# Substitutions in a minibinder against an Amycolatopsis SH3 domain-containing protein

The target is an SH3 domain-containing protein from Amycolatopsis.

Target sequence: MKVFKRLSTVGAIVALFSGFGGVAMASTESAESVEACPGGTYGTWCALTIAAVNVRAQPNSQSQRIVTLPNQSWFSLDCWTTGESIHGDNVWYSGTYTDYQNSVPVAIDGWVTGYYLATGHDPASPIGHC

Starting binder sequence: NLLEIAEEFLKLVEKYKSSKKQEILQEIFEDMLEEALEKGEENIDPKEFVKKVEEKFLEIMSNPV

The two are predicted to dock like this:
């Protein structure tokens, strides 16, 4: 016996967004992928931050904050591992932020949650597991 | 009216190009709407409701993880 008249109001709204999201999201493929690092940036593969996010000493939000990256900062990605789940995404990237001090690049290493990186689906190809 | 609320929310979502930002917005919207409906709230203003969704989103995005 199926009682489809008892679906929650939230479920009906989610169905509407699923239909719209599938069409609209197809047009943004290039904004959500790992890219070759720009010149002057350490590393090979990079992603932009999509919000201000901390570079951490460990793959969790309770470890030492090394630096806070502004939104739209490049972070190079060396490898990924699982850590604290941030909004359902438990992938964290070990990598490098290139910080320019007096026109001199300084490498700052640490962990950044994949949820605040433009990596698309995490873990992102071509980034290997640590 | 749930349809009007959904229409206002879609306008908000269009402001943000990142699929991950859109996921955060949708999670906030669903949680807040579910809570409001469970409380039996009447006459939910679509524009005011969606404004509060965006305010919560911006609060989250301003506190780095």
């Amino acid at each position: 016996m199926k009682v489809f008249k008892r679906l929650s109001t939230v479920g009906a709204i989610v169905a509407l967004f699923s239909g719209f999201g599938g069409v609209a999201m197809a047009s943004t493929e290039s904004a959500e992928s790992v890219e070759a690092c720009p010149g002057g940036t350490y590393g090979t593969w990079c992603a932009l931050t999509i919000a201000a996010v901390n570079v951490r000493a460990q793959p969790n939000s309770q470890s030492q904050r090394i630096v806070t990256l502004p939104n739209q900062s490049w972070f190079s990605l060396d490898c990924w591992t699982t850590g604290e789940s941030i909004h359902g995404d438990n992938v964290w990237y070990s990598g490098t932020y290139t910080d320019y001090q007096n026109s001199v690049p300084v490498a700052i290493d640490g962990w950044v949650t994949g949820y605040y990186l433009a990596t698309g689906h995490d873990p992102a190809s071509p980034i290997g597991h640590c | 009216n749930l349809l009007e609320i959904a229409e206002e929310f879609l306008k908000l979502v269009e402001k943000y190009k990142s699929s991950k930002k859109q996921e955060i917005l949708q999670e906030i919207f669903e949680d807040m709407l579910e809570e409001a409906l469970e409380k039996g709230e009447e006459n939910i203003d679509p524009k005011e409701f969606v404004k509060k969704v965006e305010e919560k989103f911006l609060e989250i995005m301003s506190n780095p993880v």

All structures and binding outcomes described here are computed predictions, and none has been measured.

## Phe9 to Tyr

Changing binder Phe9 to Tyr in helix 1 leaves the ranking about level with the starting design, which remains the parent sequence. Phe9 has no steady target partner, whereas Tyr9 rests against target Val14. Elsewhere, binder Ser18 loses its hydrogen bond to target Glu32, so gain and loss may cancel.

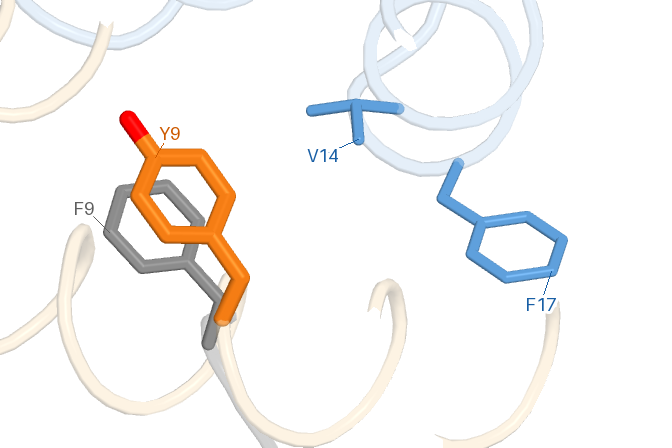
Binder Phe9 (gray) to Tyr (orange), with target Val14 and Phe17 in blue. Only one of the repeated predictions is pictured each time, with dashes for its possible hydrogen bonds; the description keeps to bonds found in a majority of the models.

## Glu27 to Leu

The Glu27 to Leu mutant, in binder helix 2, ranks about the same as the parent sequence and is not kept. Glutamate only grazes target His87, and leucine finds no lasting contact, suggesting that this position contributes little.

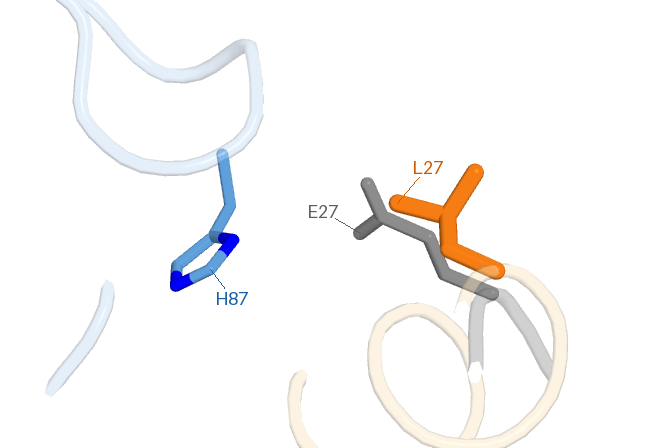
Binder Glu27 to Leu, with target His87.

## Leu10 to Val

Shortening binder Leu10 to Val in helix 1 makes no appreciable difference to the ranking, and leucine stays. The binder repositions, but either hydrophobic side chain lies against target Phe17.

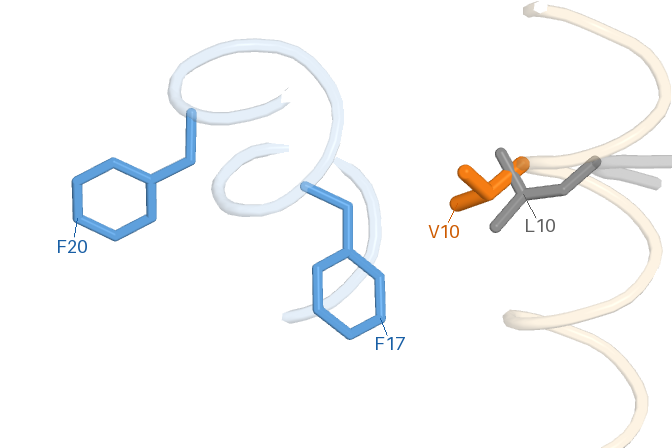
Binder Leu10 to Val, with target Phe17 and Phe20.

## Lys17 to Pro

Lys17 to Pro, in the loop between binder helices 1 and 2, is predicted to stabilize the complex greatly, and this mutant becomes the parent sequence. Lysine only brushes target Thr28, and proline has no steady contact, so the benefit appears indirect.

The binder settles into a new position, where its Ile60 in helix 3 meets target His87 and Tyr115 and forms a backbone hydrogen bond to target Tyr116. Binder Pro64 meanwhile leaves target Val53 and Thr68. Proline restricts backbone rotation and may hold the loop in a shape that favors this arrangement.

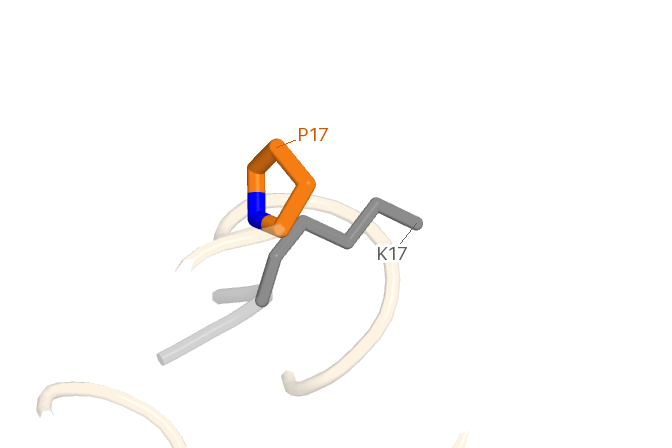
Binder Lys17 to Pro, with no target residue near enough to be drawn.

## Ser18 to Gln

With Ser18 changed to Gln in the same loop, the binder ranks far lower, and the parent sequence stands. A hydrogen bond to target Glu32 gives way to contact with target Ile50. The binder also moves: its Ile60 loses target His87, Tyr115 and Tyr116, while its Pro64 returns to target Val53 and Thr68. Undoing the arrangement gained with Pro17 plausibly accounts for the drop.

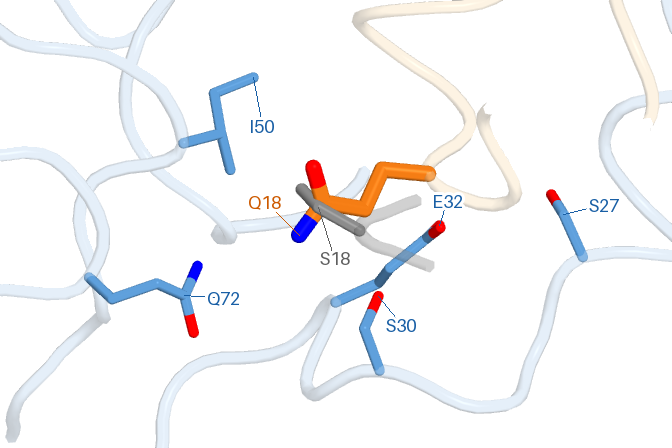
Binder Ser18 to Gln, with target residues including Glu32, Ile50 and Gln72.

## Leu2 to Lys and Ile24 to Leu

A mutant combining Leu2 to Lys in binder helix 1 with Ile24 to Leu in helix 2 ranks lower and is set aside. Position 2 stays at the fringe of target Phe17, while position 24 trades target Tyr115 for His87.

In the altered pose, binder Lys20 gains a backbone hydrogen bond to target Tyr115, and binder Pro64 engages target Val53 and Asn54, but binder Ile60 loses its aromatic partners. Leu24 may compete with Ile60 for target His87, although neither substitution is tested alone.

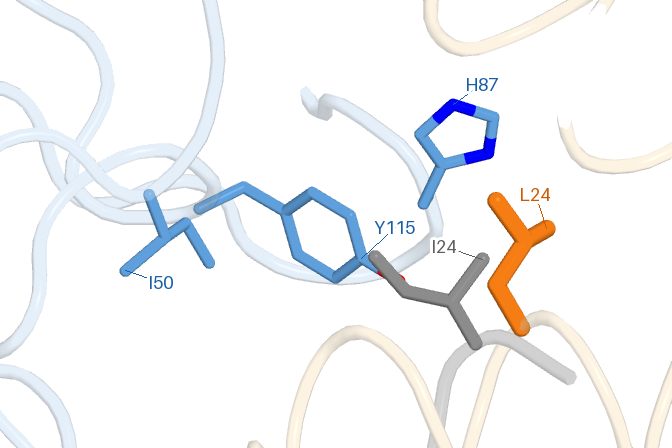
Binder Ile24 to Leu, with target Ile50, His87 and Tyr115.

## Leu10 to Ile

Binder Leu10 to Ile is essentially neutral and is not carried forward. In the current parent sequence, Leu10 has no steady contact, whereas isoleucine reaches target Phe17. As with valine, the position seems tolerant of a different aliphatic shape.

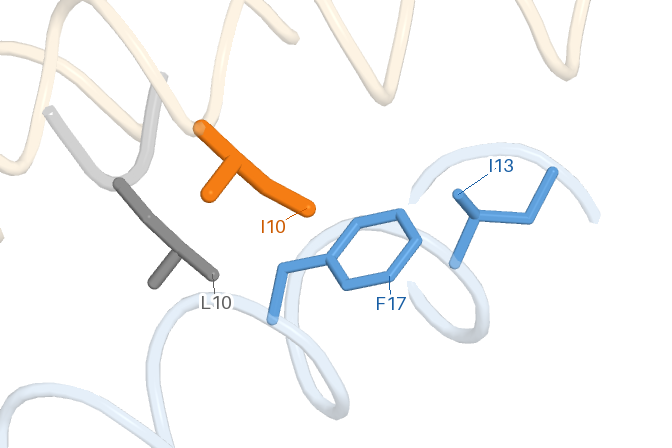
Binder Leu10 to Ile, with target Ile13 and Phe17.

## Ser18 to Lys and Met61 to Ile

Together, Ser18 to Lys in the binder loop and Met61 to Ile in helix 3 are predicted to destabilize the complex severely, so neither is kept. The binder is displaced, with Lys18 lying against target Met25 instead of bonding to target Glu32, which binder Ser19 now rests against. At binder position 61, methionine touches target Ala51 and Tyr116, but the shorter, branched isoleucine retains only Ala51. Either loss could contribute.

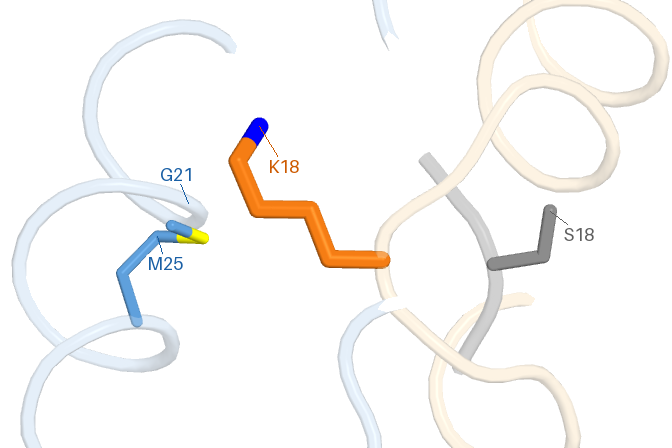
Binder Ser18 to Lys, with the old binder overlaid on the new pose beside target Gly21 and Met25.

## Glu34 to Gln

The ranking falls sharply when Glu34 in binder helix 2 changes to Gln, and glutamate is retained. The binder moves, but neither side chain has a steady target contact, so the contacts do not explain the result. A longer-range effect of removing the negative charge is possible.

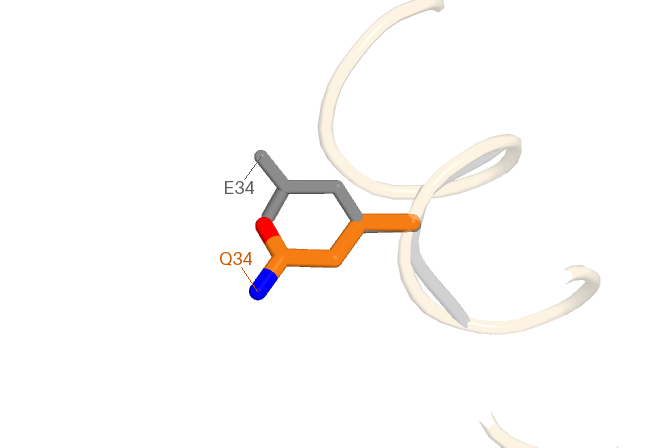
Binder Glu34 to Gln, with the old binder overlaid on the new pose and no target residue close enough to show.

## Glu23 to Asn and Glu30 to Leu

Pairing Glu23 to Asn with Glu30 to Leu, both in binder helix 2, gives a mutant that ranks far lower and is discarded. Position 23 loses a faint contact with target Gly120, while position 30 gains one with target Ile13. Once again binder Ile60 leaves target His87, Tyr115 and Tyr116 as binder Pro64 returns to target Val53 and Thr68. The new hydrophobic contact apparently cannot offset this rearrangement, which cannot be assigned to either substitution.

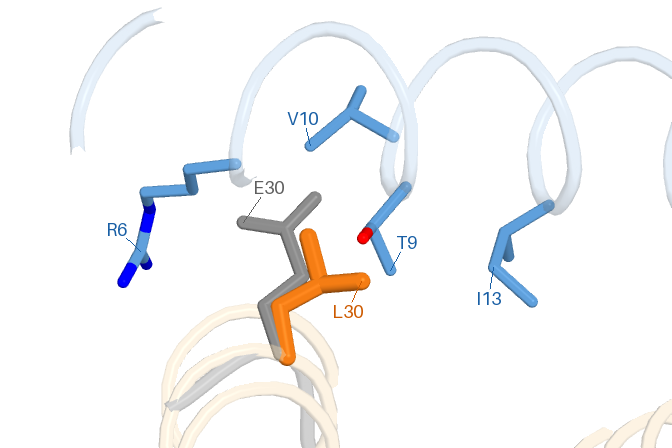
Binder Glu30 to Leu, with the old binder overlaid on the new pose near target Arg6, Thr9, Val10 and Ile13.

## Ser18 to Gln and Glu23 to Met

The binder carrying both Ser18 to Gln and Glu23 to Met ranks higher and becomes the parent sequence, with Pro17 retained. The pose adjusts, and Gln18 again exchanges the hydrogen bond to target Glu32 for contact with target Ile50. Where Glu23 only skims target Gly120, Met23 lies against both Gly120 and His121.

Because Gln18 alone ranks far lower, Met23 makes the difference in this background. Its flexible, nonpolar side chain may suit the exposed glycine backbone and neighboring histidine ring. Whether it would help without Gln18 is untested.

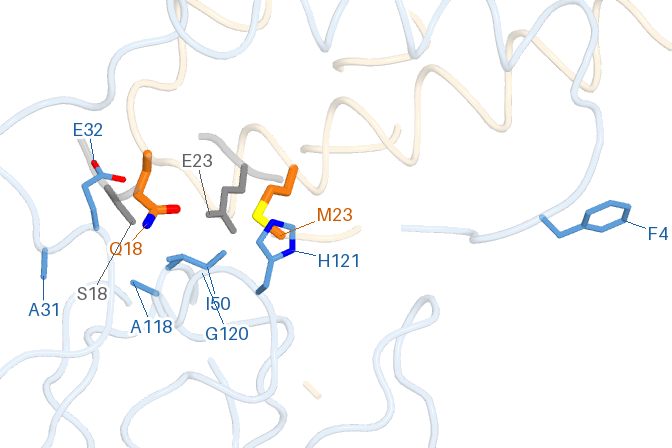
Binder Ser18 to Gln and Glu23 to Met, with target residues including Glu32, Ile50, Gly120 and His121.

## Gln18 to Phe

A large destabilization is predicted for binder Gln18 to Phe, so glutamine stays. The binder shifts, and position 18 leaves target Ile50 for Ala31, Glu32 and Gln72. These largely polar neighbors may be a poor setting for a bulky hydrophobic ring.

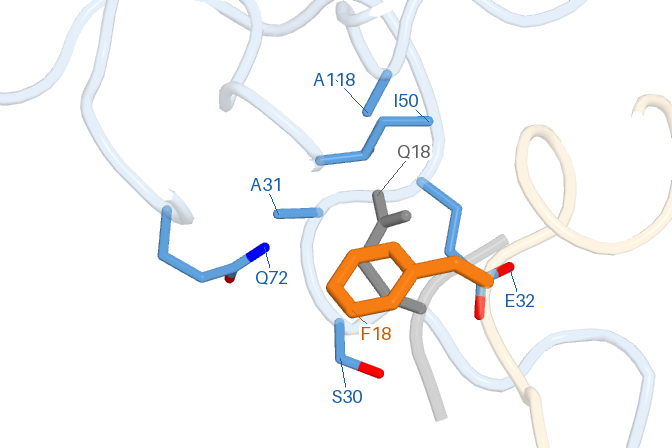
Binder Gln18 to Phe, with target residues including Ala31, Glu32, Ile50 and Gln72.

## Glu30 to Ile

The binder substitution Glu30 to Ile ranks on a par with the parent sequence and is not adopted. Marginal contacts with target Val10 and Val14 give way to packing against target Ile13, and binder Ala6 meets target Leu16. Extra hydrophobic contact in this region brings no evident benefit.

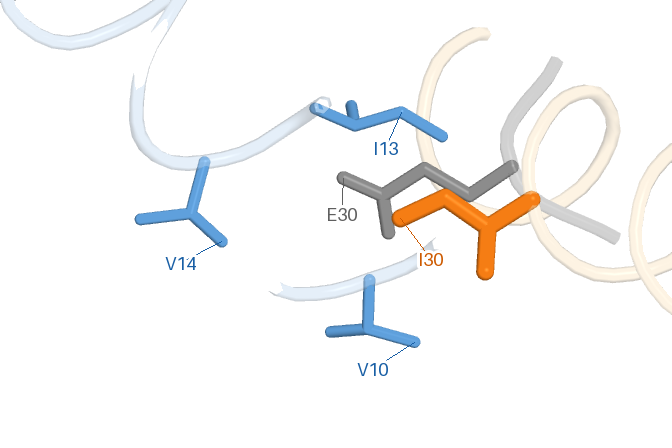
Binder Glu30 to Ile, with target Val10, Ile13 and Val14.

## Gln26 to Glu

Little changes in the ranking with Gln26 to Glu in binder helix 2, and the parent sequence is retained. As the binder moves, this side chain passes from target Phe17 to Val14, perhaps exchanging one modest contact for a comparable one.

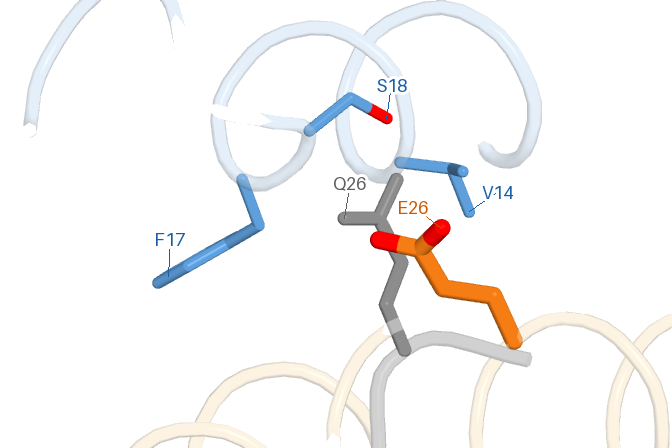
Binder Gln26 to Glu, with target Val14, Phe17 and Ser18.

## Met61 to Tyr

Binder Met61 to Tyr is predicted to destabilize the complex strongly and is rejected. Tyrosine still touches target Ala51 and Tyr116, but the binder sits differently. Its Met23 loses target Gly120 and His121, and its Asn63 loses a backbone hydrogen bond to target Tyr116.

New contacts, from binder Lys21 to the target Ile50 backbone and from binder Gln26 and Phe29 to target Val14, do not compensate. The rigid ring may fit only at the expense of interactions elsewhere.

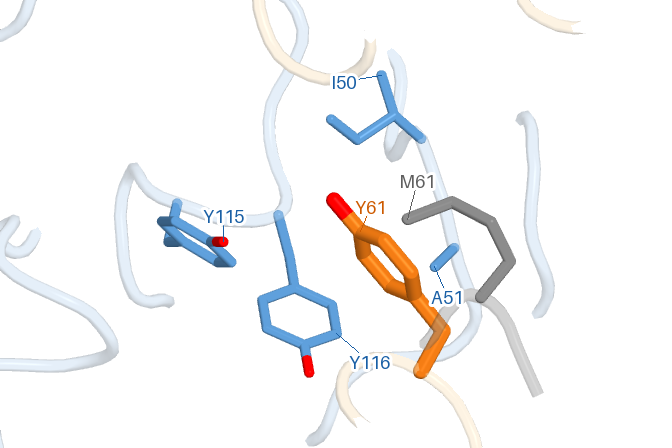
Binder Met61 to Tyr, with target Ile50, Ala51, Tyr115 and Tyr116.

## Gln18 to Phe and Glu38 to Phe

Combining Gln18 to Phe with Glu38 to Phe in binder helix 2 lowers the ranking, and both are dropped. Phe18 leaves target Ile50 for Glu32, Gln72 and Ala118. Phe38 forfeits a salt bridge to target Arg6 without finding another partner, although binder Leu2 gains target Ile13. The decline is smaller than with Phe18 alone, so it does not establish that the salt bridge is needed.

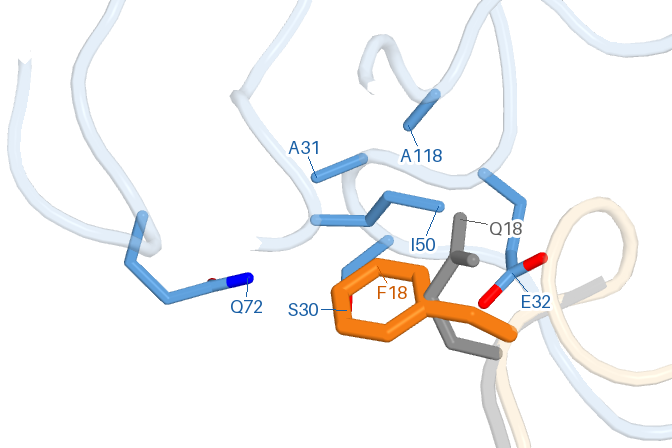
Binder Gln18 to Phe in the double mutant, with target residues including Glu32, Ile50, Gln72 and Ala118.

## Lys21 to Gly

The Lys21 to Gly mutant, in binder helix 2, ranks far below the parent sequence and is not kept. Lysine lays its long side chain against target Ile50, which glycine hardly reaches. The lost packing and glycine's low helix propensity are both plausible causes.

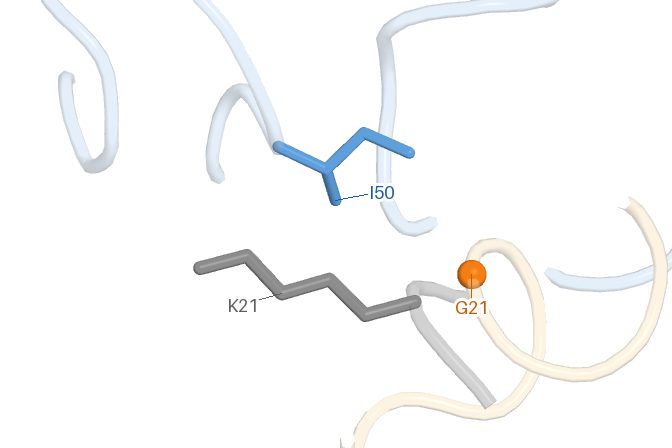
Binder Lys21 to Gly, with target Ile50.

## Ser19 to Tyr

Enlarging Ser19 to Tyr at the start of binder helix 2 leaves the ranking much as it is, and serine stays. Serine makes only glancing contact with target Glu32. Tyrosine reaches target Thr28, Ala31, Gly120 and His121 and hydrogen bonds to that histidine. The contacts do not explain why this broader footprint brings no gain.

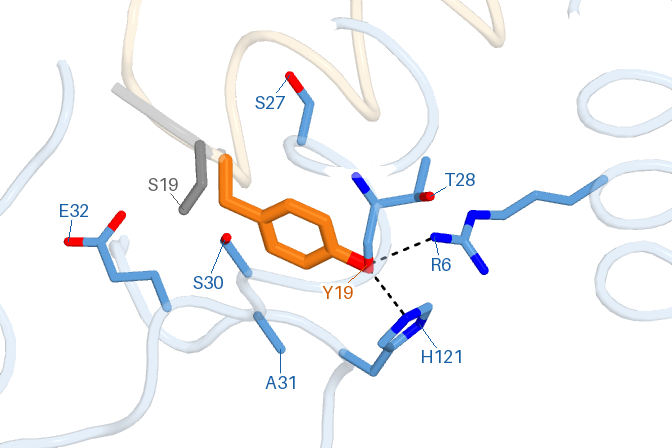
Binder Ser19 to Tyr, with target residues including Thr28, Ala31, Glu32 and His121.

## Pro17 to Lys and Gln18 to Asn

Changing Pro17 to Lys and Gln18 to Asn in the binder loop is predicted to destabilize the complex greatly, and the parent sequence stands. Lys17 only brushes target Met25 and Thr28, while the shorter Asn18 makes slight contact with target Ala31, Ile50 and Ala118. A looser loop and weaker packing against Ile50 may both contribute, but their effects are not separated.

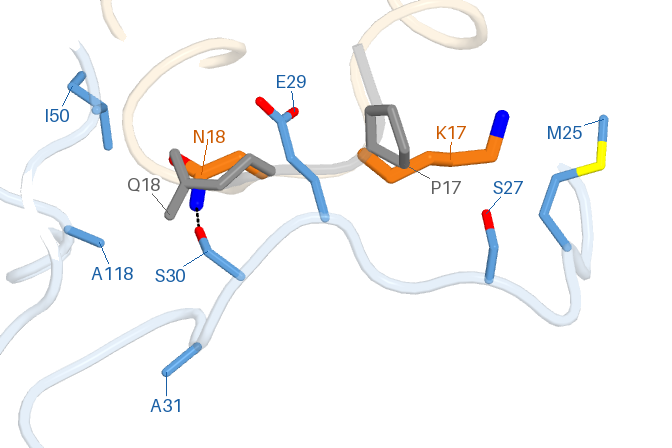
Binder Pro17 to Lys and Gln18 to Asn, with target residues including Met25, Ala31, Ile50 and Ala118.

## Lys17 to Pro, Ser18 to Gln and Glu23 to Met

The best design overall carries these three substitutions and ranks far higher than the starting binder, with a confidently predicted interface.

Final binder sequence: NLLEIAEEFLKLVEKYPQSKKQMILQEIFEDMLEEALEKGEENIDPKEFVKKVEEKFLEIMSNPV

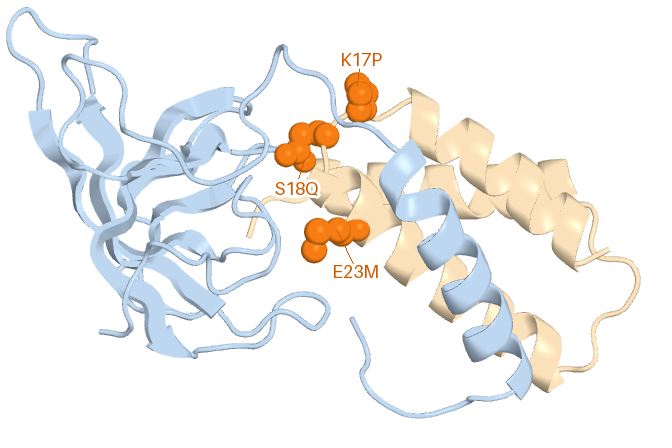
The whole final complex, with the target in pale blue, the binder in pale orange and side chains that differ from the start as orange spheres.

## What the predictions favor

The predictions favor a binder that engages the target around Ile50 to Asn54, Ile86 to His87 and Gly114 to Asp122. Binder Gln18, Lys20 and Lys21 offer long side chains to target Ile50. Lys20 also hydrogen bonds to target Thr119 and the backbones of Gly114, Leu117 and Gly120, and forms a salt bridge with target Asp122. This suggests a site suited to a positive charge, although Lys20 is never substituted.

Nonpolar side chains carry much of the remaining interface. Binder Met23 covers target Gly120 and His121, while binder Ile24, Ile60, Met61 and Val65 gather around target Tyr115 and Tyr116. Proline at binder position 17 appears to support this arrangement, and every mutant that loses the Ile60 contacts ranks lower. Gln18 is favored only alongside Met23.

Binder Phe9, Leu10, Gln26 and Phe29 face target Phe17 in a seemingly more tolerant patch, where the substitutions tried change little. Binder Glu34 and Glu38 lie against target Arg6, with the clearer case for keeping an acid at position 34.

In the binder, the predictions argue against phenylalanine at position 18, glycine at 21, glutamine at 34 and tyrosine at 61. They favor preserving the placement of binder Met23 and Ile60 over simply adding contacts elsewhere.